A tryptophan stood out in the binding site, directly ahead of the cysteine motif of the target, a thiol-disulfide isomerase or thioredoxin from Natrialbaceae.

Target sequence: MRRREVLAGAAGLAALGGGAIAVSERNPLESDAAVDPIELETIDAPGSDAGTVAVPERGRVTFVELFATWCGVCQDMMEPLGRVHEDLDGDVQFVSVTGEPIGNTITREDVADWWREHDGNWPVALDSDLELTEALDGSGVPYAYVLNEDNVVTWSGRGRKSAEEIRSAIDTAGGE

The starting design was a three-helix minibinder of 64 residues: NERFERRARYLAEQLALARGKPDDRRKIRAQLEDTFENAVAAGMTEQEVRDMYERVAREVAREQ

Predicted structure:
């Protein structure tokens, strides 16, 4: 019952996002460093079996979408992502990952319900310790990444992306 | 303690990027409140968590 009072003393947090500063790209993703696979829990949801998955998986082109269930732009992206996933013509790891803190505010069932509600039909994983998010230097959602077969990031971007742009990035990373 | 600071930074960054999205900001703040409560339950004092939140906010604002 005192949730708003807990944050009232942290005036700096209340001011975040109030400035006129345009979000600049967080590049230097032209680094040659490979991203080591990180084992993440997958949940039971449409297109996704409960278990674990290594992301990014070596030897495959990988597409990762970082999302959050509260995020309206992430919700909007589900339709174009579904089209890309449906059209994949190759061995591509296609996974959405949320860094939301599973607990009292949001549960695994809440994520699965969101997935169903927005027509998810591919693996969805939890980055509850934010290991993958840190490895990708991720900031904000939605944030998409394409990694080549050596797990080097070849394309990334925050925010709304078209299915065509994502498909092109995947094709470029794998020669497709 | 480092786990809670990592979480707080992640949520603060998302809050900074949710300009003009009051529903998103409300939900992010709820997760910050949940993180606060979990940090206290894990043994931090309320003042320690507030100080951490203020430090994180300054760092995130500087990165804008």

Its first helix lay against the target's D129, L130 and E134, and its second passed the tryptophan, W70, and the target's P101. Its third met the target's N-terminal helix. All structures and binding changes described here were computed predictions, not experimental observations.

## E13N

In the E13N variant, predicted recognition of the target was essentially intact. The binder's E13, in helix 1, had only grazed the target's G138 and S139, and asparagine kept a faint contact with S139. A charge so loosely engaged apparently contributed little. The starting design remained the running best.

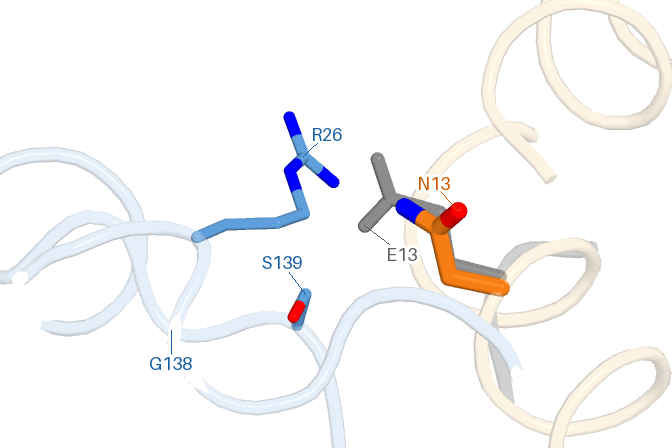
E13N is shown near the target's G138 and S139, with the old side chain gray, the new one orange and target residues blue. Here and below, any dashes link polar atoms that lie close in one sampled model; the discussion ignores those that don't recur across predictions.

## Q14M+Q31N

Given Q14M+Q31N, the variant was expected to roughly equal the running best in binding the target. Methionine in helix 1 kept the glutamine's contact with the target's W70 and extended to G140 and V141. In helix 2, the shorter amide at position 31 still rested on the target's P101. The added packing brought no evident benefit, and neither swap was kept.

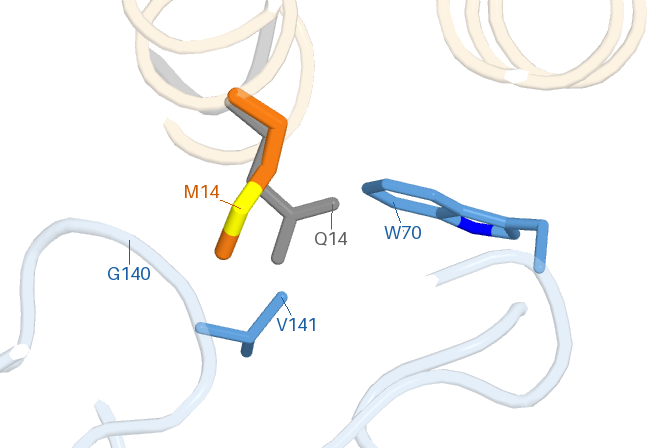
Q14M is shown with the target's W70, G140 and V141.

## A16W+R19T

Benchmarked against the running best, the A16W+R19T variant ranked about equally for predicted binding. Tryptophan covered the target's L16 and G17, where alanine had met only L16. In the binder's loop, threonine hydrogen-bonded to the target backbone at G18, replacing the arginine's bond at I21. Losses elsewhere, including the salt bridge from the binder's E37 to the target's R3, may have offset any gain. The pair was set aside.

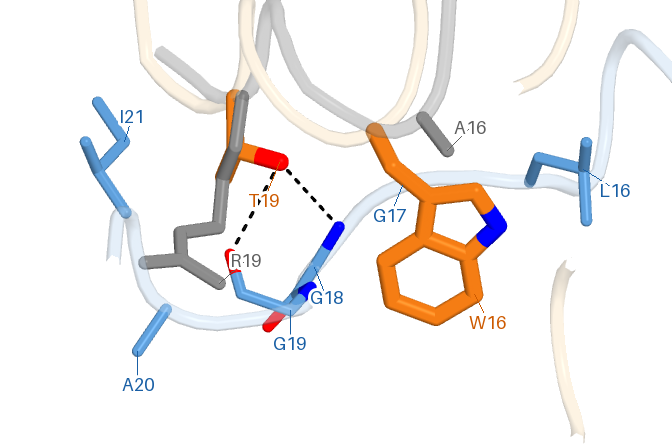
A16W+R19T is shown along the target's L16 to I21.

## E13S

Modelled in complex with the target, the E13S variant seemed no different as a binder. Serine gave up the glutamate's glancing contacts with the target's G138 and S139 and found no steady partner. Like asparagine, it suggested that position 13 carried little of the interface, and it was not retained.

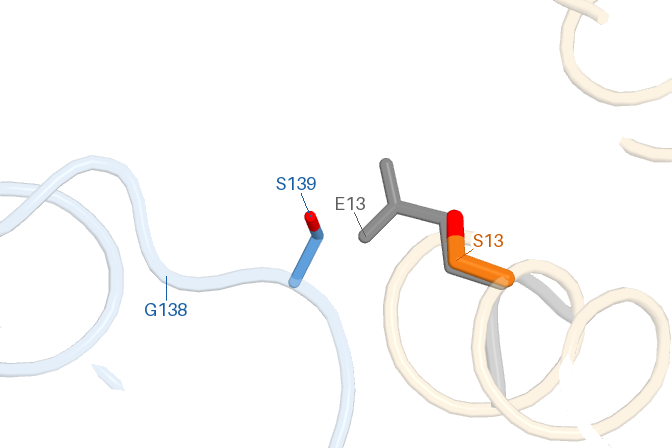
E13S is shown near the target's G138 and S139.

## D34E

In the D34E variant, predicted recognition of the target was better. Aspartate in helix 2 had only brushed the target's R3, N104 and T105. Glutamate settled against N104 and T105, hydrogen-bonding to the backbone of both and to the T105 side chain. Since the charge was unchanged, the likely cause was reach: an extra methylene brought the carboxylate up to the loop's hydrogen-bond donors. This variant became the running best.

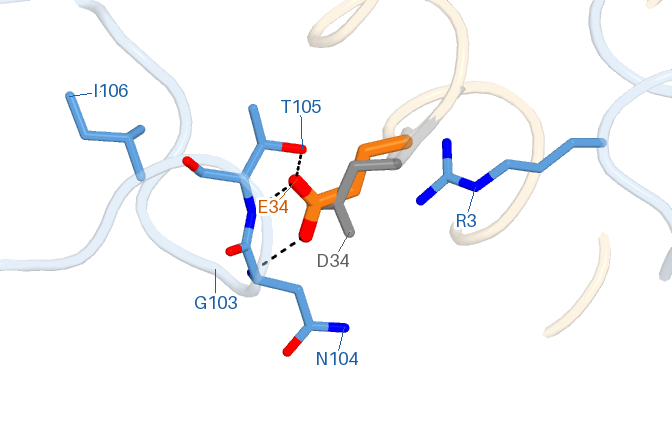
D34E is shown with the target's R3 and the loop from G103 to I106.

## Q31K+E34H

Given Q31K+E34H, the variant was expected to fall far short of the running best in binding. The binder's Q31 had hydrogen-bonded to the target's E100 and leaned on P101, while E34 had held the target's N104 and T105. The variant could not be placed reliably, so its contacts were unknown. Histidine may have been a poor substitute for a carboxylate facing backbone amides, but the lysine could also have been responsible. Both were discarded.

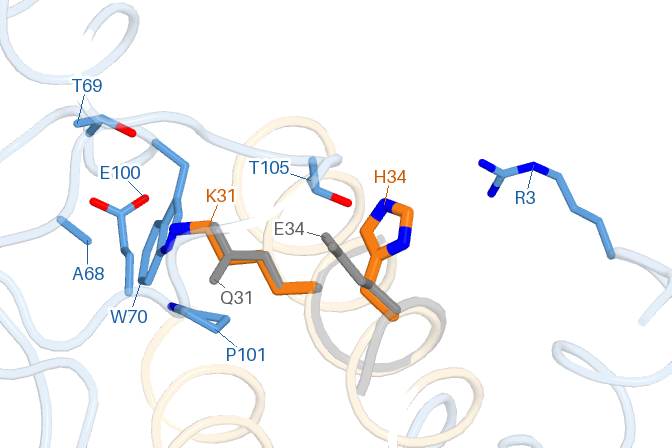
Q31K+E34H is laid onto the earlier design's pose, near the target's W70, E100, P101 and T105.

## D24P+I28V

Set against the running best, the D24P+I28V variant ranked about level for computed binding. Both helix 2 positions lay against the target's W70 before and after, so the indole appeared to accept different neighbours. Elsewhere, helix 2 gained contacts with the target's N-terminal helix while helix 1 lost some of its own. The running best stood.

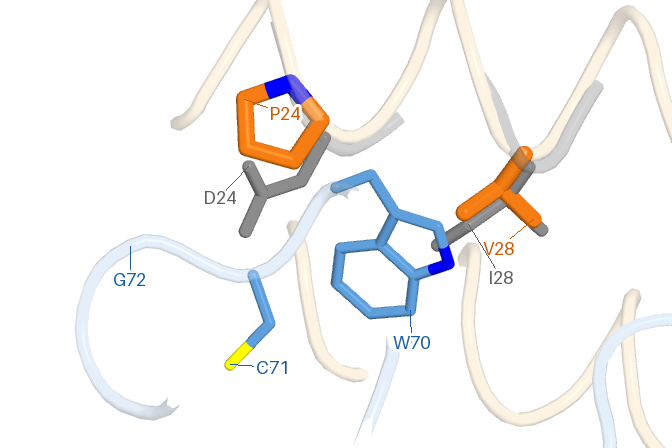
D24P+I28V is shown beside the target's W70, C71 and G72.

## E13R

The E13R variant, modelled on the target, appeared to bind much as before. Arginine merely skimmed the target's S139, as glutamate had. With the charge now removed or reversed to little effect, position 13 looked peripheral, and it stayed a glutamate.

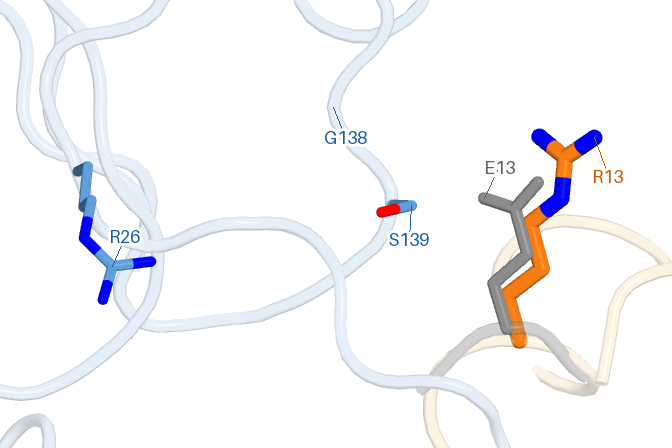
E13R is shown with the target's R26, G138 and S139.

## D24G+K27G

In the D24G+K27G variant, predicted recognition was far poorer. The binder's D24 and K27 had both rested against the target's W70, and without them no dependable binding pose emerged. Glycine offers no side chain to an aromatic ring and also tends to loosen a helix. Either effect could have mattered, at either position. The swaps were dropped.

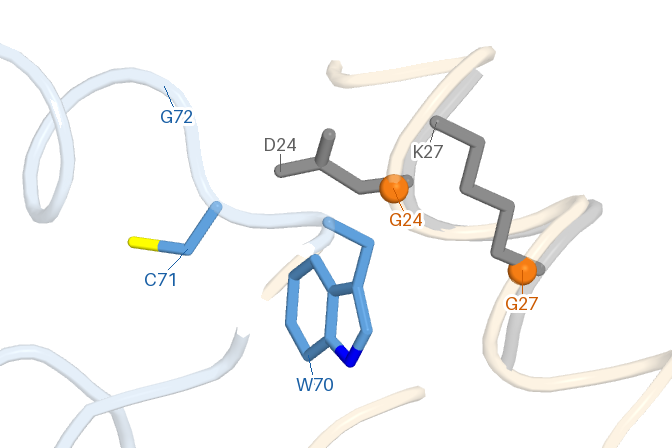
D24G+K27G is shown with the target's W70, C71 and G72.

## D24E+R29V

Given D24E+R29V, the variant was expected to surpass the running best in binding by a wide margin. Aspartate at position 24 had touched only the target's W70. Glutamate kept that contact, reached C71 and hydrogen-bonded to the backbone of G72. Position 29 merely exchanged a faint contact with the target's A14 for one with A10.

The target's G72 lay at the start of a helix, where free backbone amides commonly welcome a carboxylate. That made E24 the likelier source of the gain, although the swaps were not tested separately. Both entered the running best.

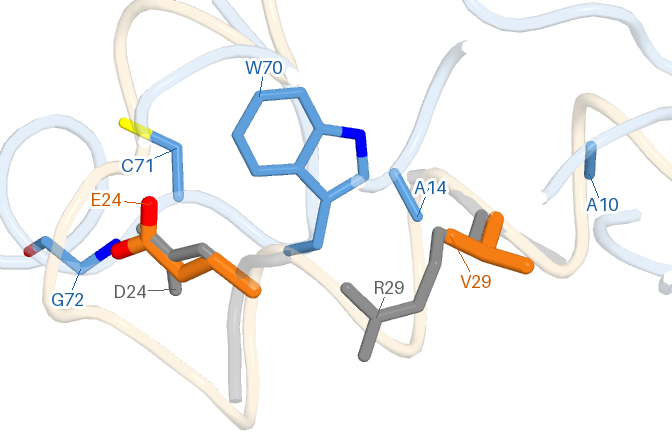
D24E+R29V is shown with the target's A10, A14, W70, C71 and G72.

## E24D+F36Y

Benchmarked against the running best, the E24D+F36Y variant ranked far lower for predicted binding. Aspartate still met the target's W70 but no longer reached C71 or G72. Tyrosine in helix 2 lost the phenylalanine's contact with the target's V6, and the binder's Q14 lost a hydrogen bond to the target's V141 backbone. The result fitted a need for reach at position 24, though F36Y may have shared the blame. Neither swap was kept.

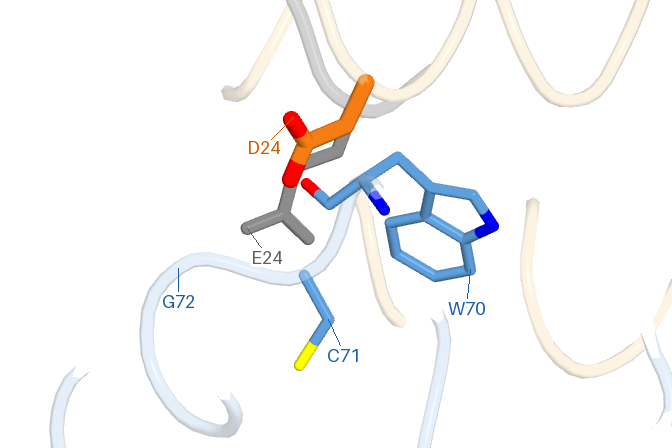
E24D is shown beside the target's W70, C71 and G72.

## R6A+E24M

As modelled, the R6A+E24M variant seemed a much weaker binder. R6, in helix 1, had formed a salt bridge with the target's E134, hydrogen-bonded to the D129 backbone and lain against L130. Alanine lacks the groups for those polar bonds, and methionine lacks the carboxylate that had engaged the target's G72. With no trustworthy pose and two sites changed, the loss could not be apportioned. The running best was unchanged.

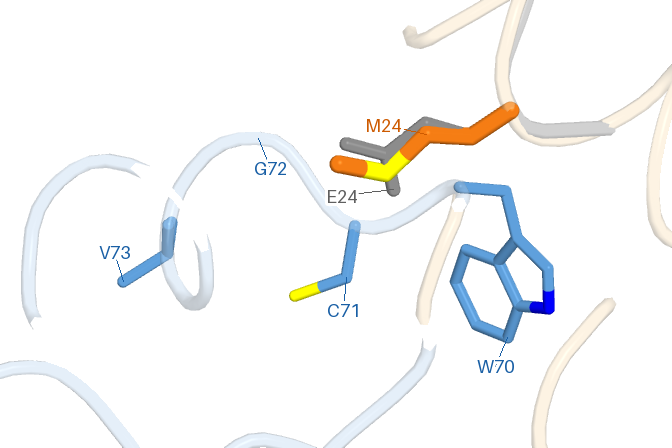
E24M is laid onto the earlier design's pose, beside the target's W70 to V73.

## E34T+R50I

In the E34T+R50I variant, computed recognition of the target was much poorer. Threonine kept a hydrogen bond to the target's T105 but lost the glutamate's backbone bonds and packing at N104 and T105. Isoleucine in helix 3 settled on the target's E5, which arginine had scarcely reached, and the binder's Q14 lost its hold on the target's G140 and V141. Short reach at position 34 was again a plausible cause, though not an isolated one. The pair was rejected.

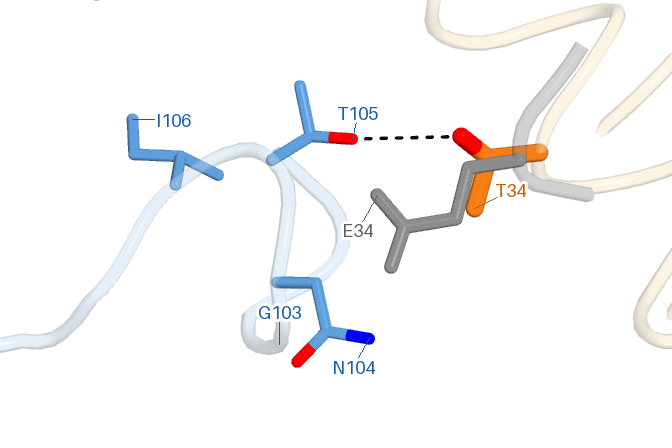
E34T is shown against the target's loop from G103 to I106.

## L15Y+A61V

Given L15Y+A61V, the variant was expected to bind about as well as the running best. Leucine in helix 1 had lain against the target's L13 and A14, whereas tyrosine made no lasting contact. Position 61 in helix 3 remained marginal, grazing the target's G17 instead of L16. The leucine's packing thus seemed dispensable, but the swaps offered no advantage and were left behind.

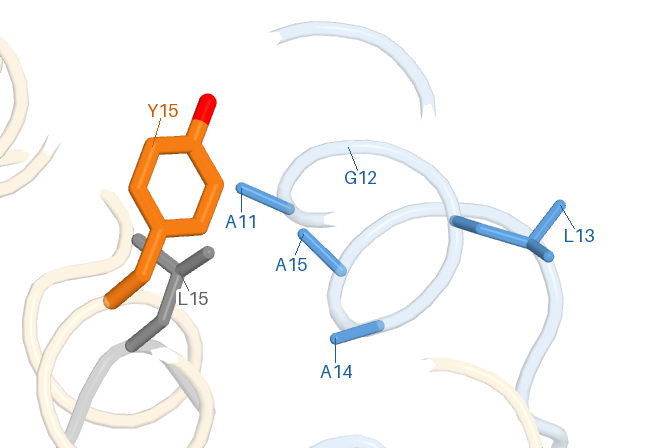
L15Y is shown near the target's A11 to A15.

## V60L

Compared with the running best, the V60L variant ranked about equally for predicted binding. Valine in helix 3 had lacked a steady partner, and the longer leucine reached the target's L16 and I21, while the binder's E33 lost contact with the target's V6. Extra nonpolar contact with this stretch did not translate into a gain, and valine stayed.

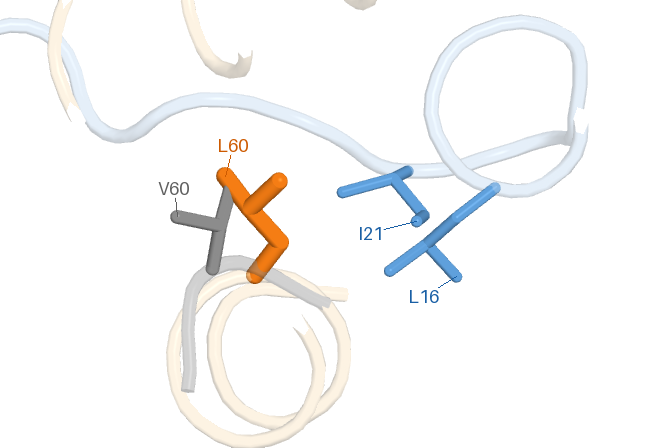
V60L is shown with the target's L16 and I21.

## R19K+E37Q

The R19K+E37Q variant, modelled in complex, seemed neither a stronger nor a weaker binder. Lysine in the loop stayed against the target's G17 but lost the arginine's hydrogen bond to the G19 backbone. Position 37 in helix 2 only brushed the target's V6, whether charged or neutral. Neither that bond nor that charge appeared essential, and the swaps were not adopted.

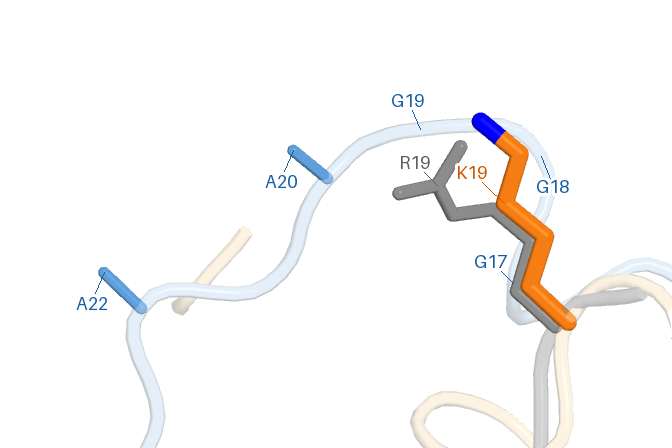
R19K is shown beside the target's G17, G18 and G19.

## R7I+A12M

In the R7I+A12M variant, predicted recognition of the target was better. Arginine in helix 1 had hydrogen-bonded to the target backbone at G99 and S128 while resting on P101 and L130. Isoleucine kept only the nonpolar contacts. Methionine lightly touched the target's A10 and A14, much as alanine had touched L13.

The pose also shifted. The binder's R3 gained a salt bridge to the target's D129, and its L11 and L15 met the target's P101 and A11, respectively, while its Q14, R25 and E33 lost polar bonds. Isoleucine may have suited the proline and leucine surface, but the contacts did not clearly explain the gain or assign it to one swap. Both were carried forward.

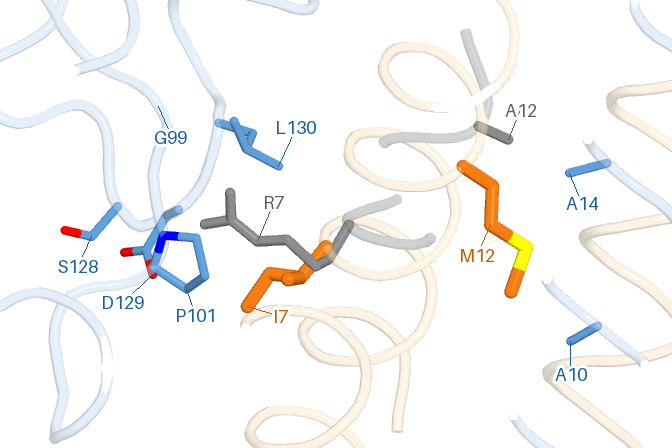
R7I+A12M is shown with the target's A10, A14, G99, P101 and S128 to L130.

## The resulting design

The best design combined R7I+A12M+D24E+R29V+D34E: NERFERIARYLMEQLALARGKPDERRKIVAQLEETFENAVAAGMTEQEVRDMYERVAREVAREQ

It was predicted to bind far better than the starting design, and its interface was modelled with confidence.

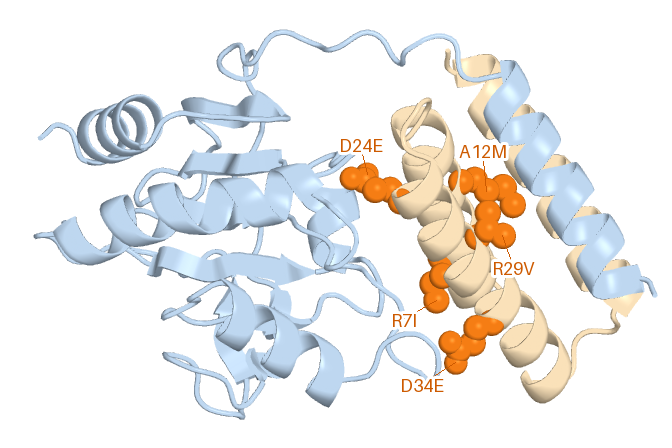
The whole final complex is shown with the target pale blue, the binder pale orange and the side chains that differ from the start as orange spheres.

## What the predictions favored

The predictions favored glutamates on helix 2 long enough to reach the target's backbone. The clearest case was the binder's E34 at the target's N104 and T105, established by a single swap. Its E24, at the target's W70 and G72, appeared to work similarly, though the evidence came from paired swaps. The binder's Q14, K27 and I28 supplied further packing around W70, and its Q31 offered an amide to the target's E100.

On helix 1, the favored design placed nonpolar I7 on the target's P101 and L130, supported by its own Y10 and L11. Its R3 and R6 supplied positive charges for the target's D129 and E134.

The changes to avoid, each seen within a pair, were shortening or replacing the glutamates at 24 and 34, putting glycines against the target's W70, and removing the binder's R6. Their partner swaps Q31K, F36Y and R50I also remained suspect. Varying binder position 13, or adding bulk at 16, 60 or 61 toward the target's N-terminal stretch, brought no predicted benefit.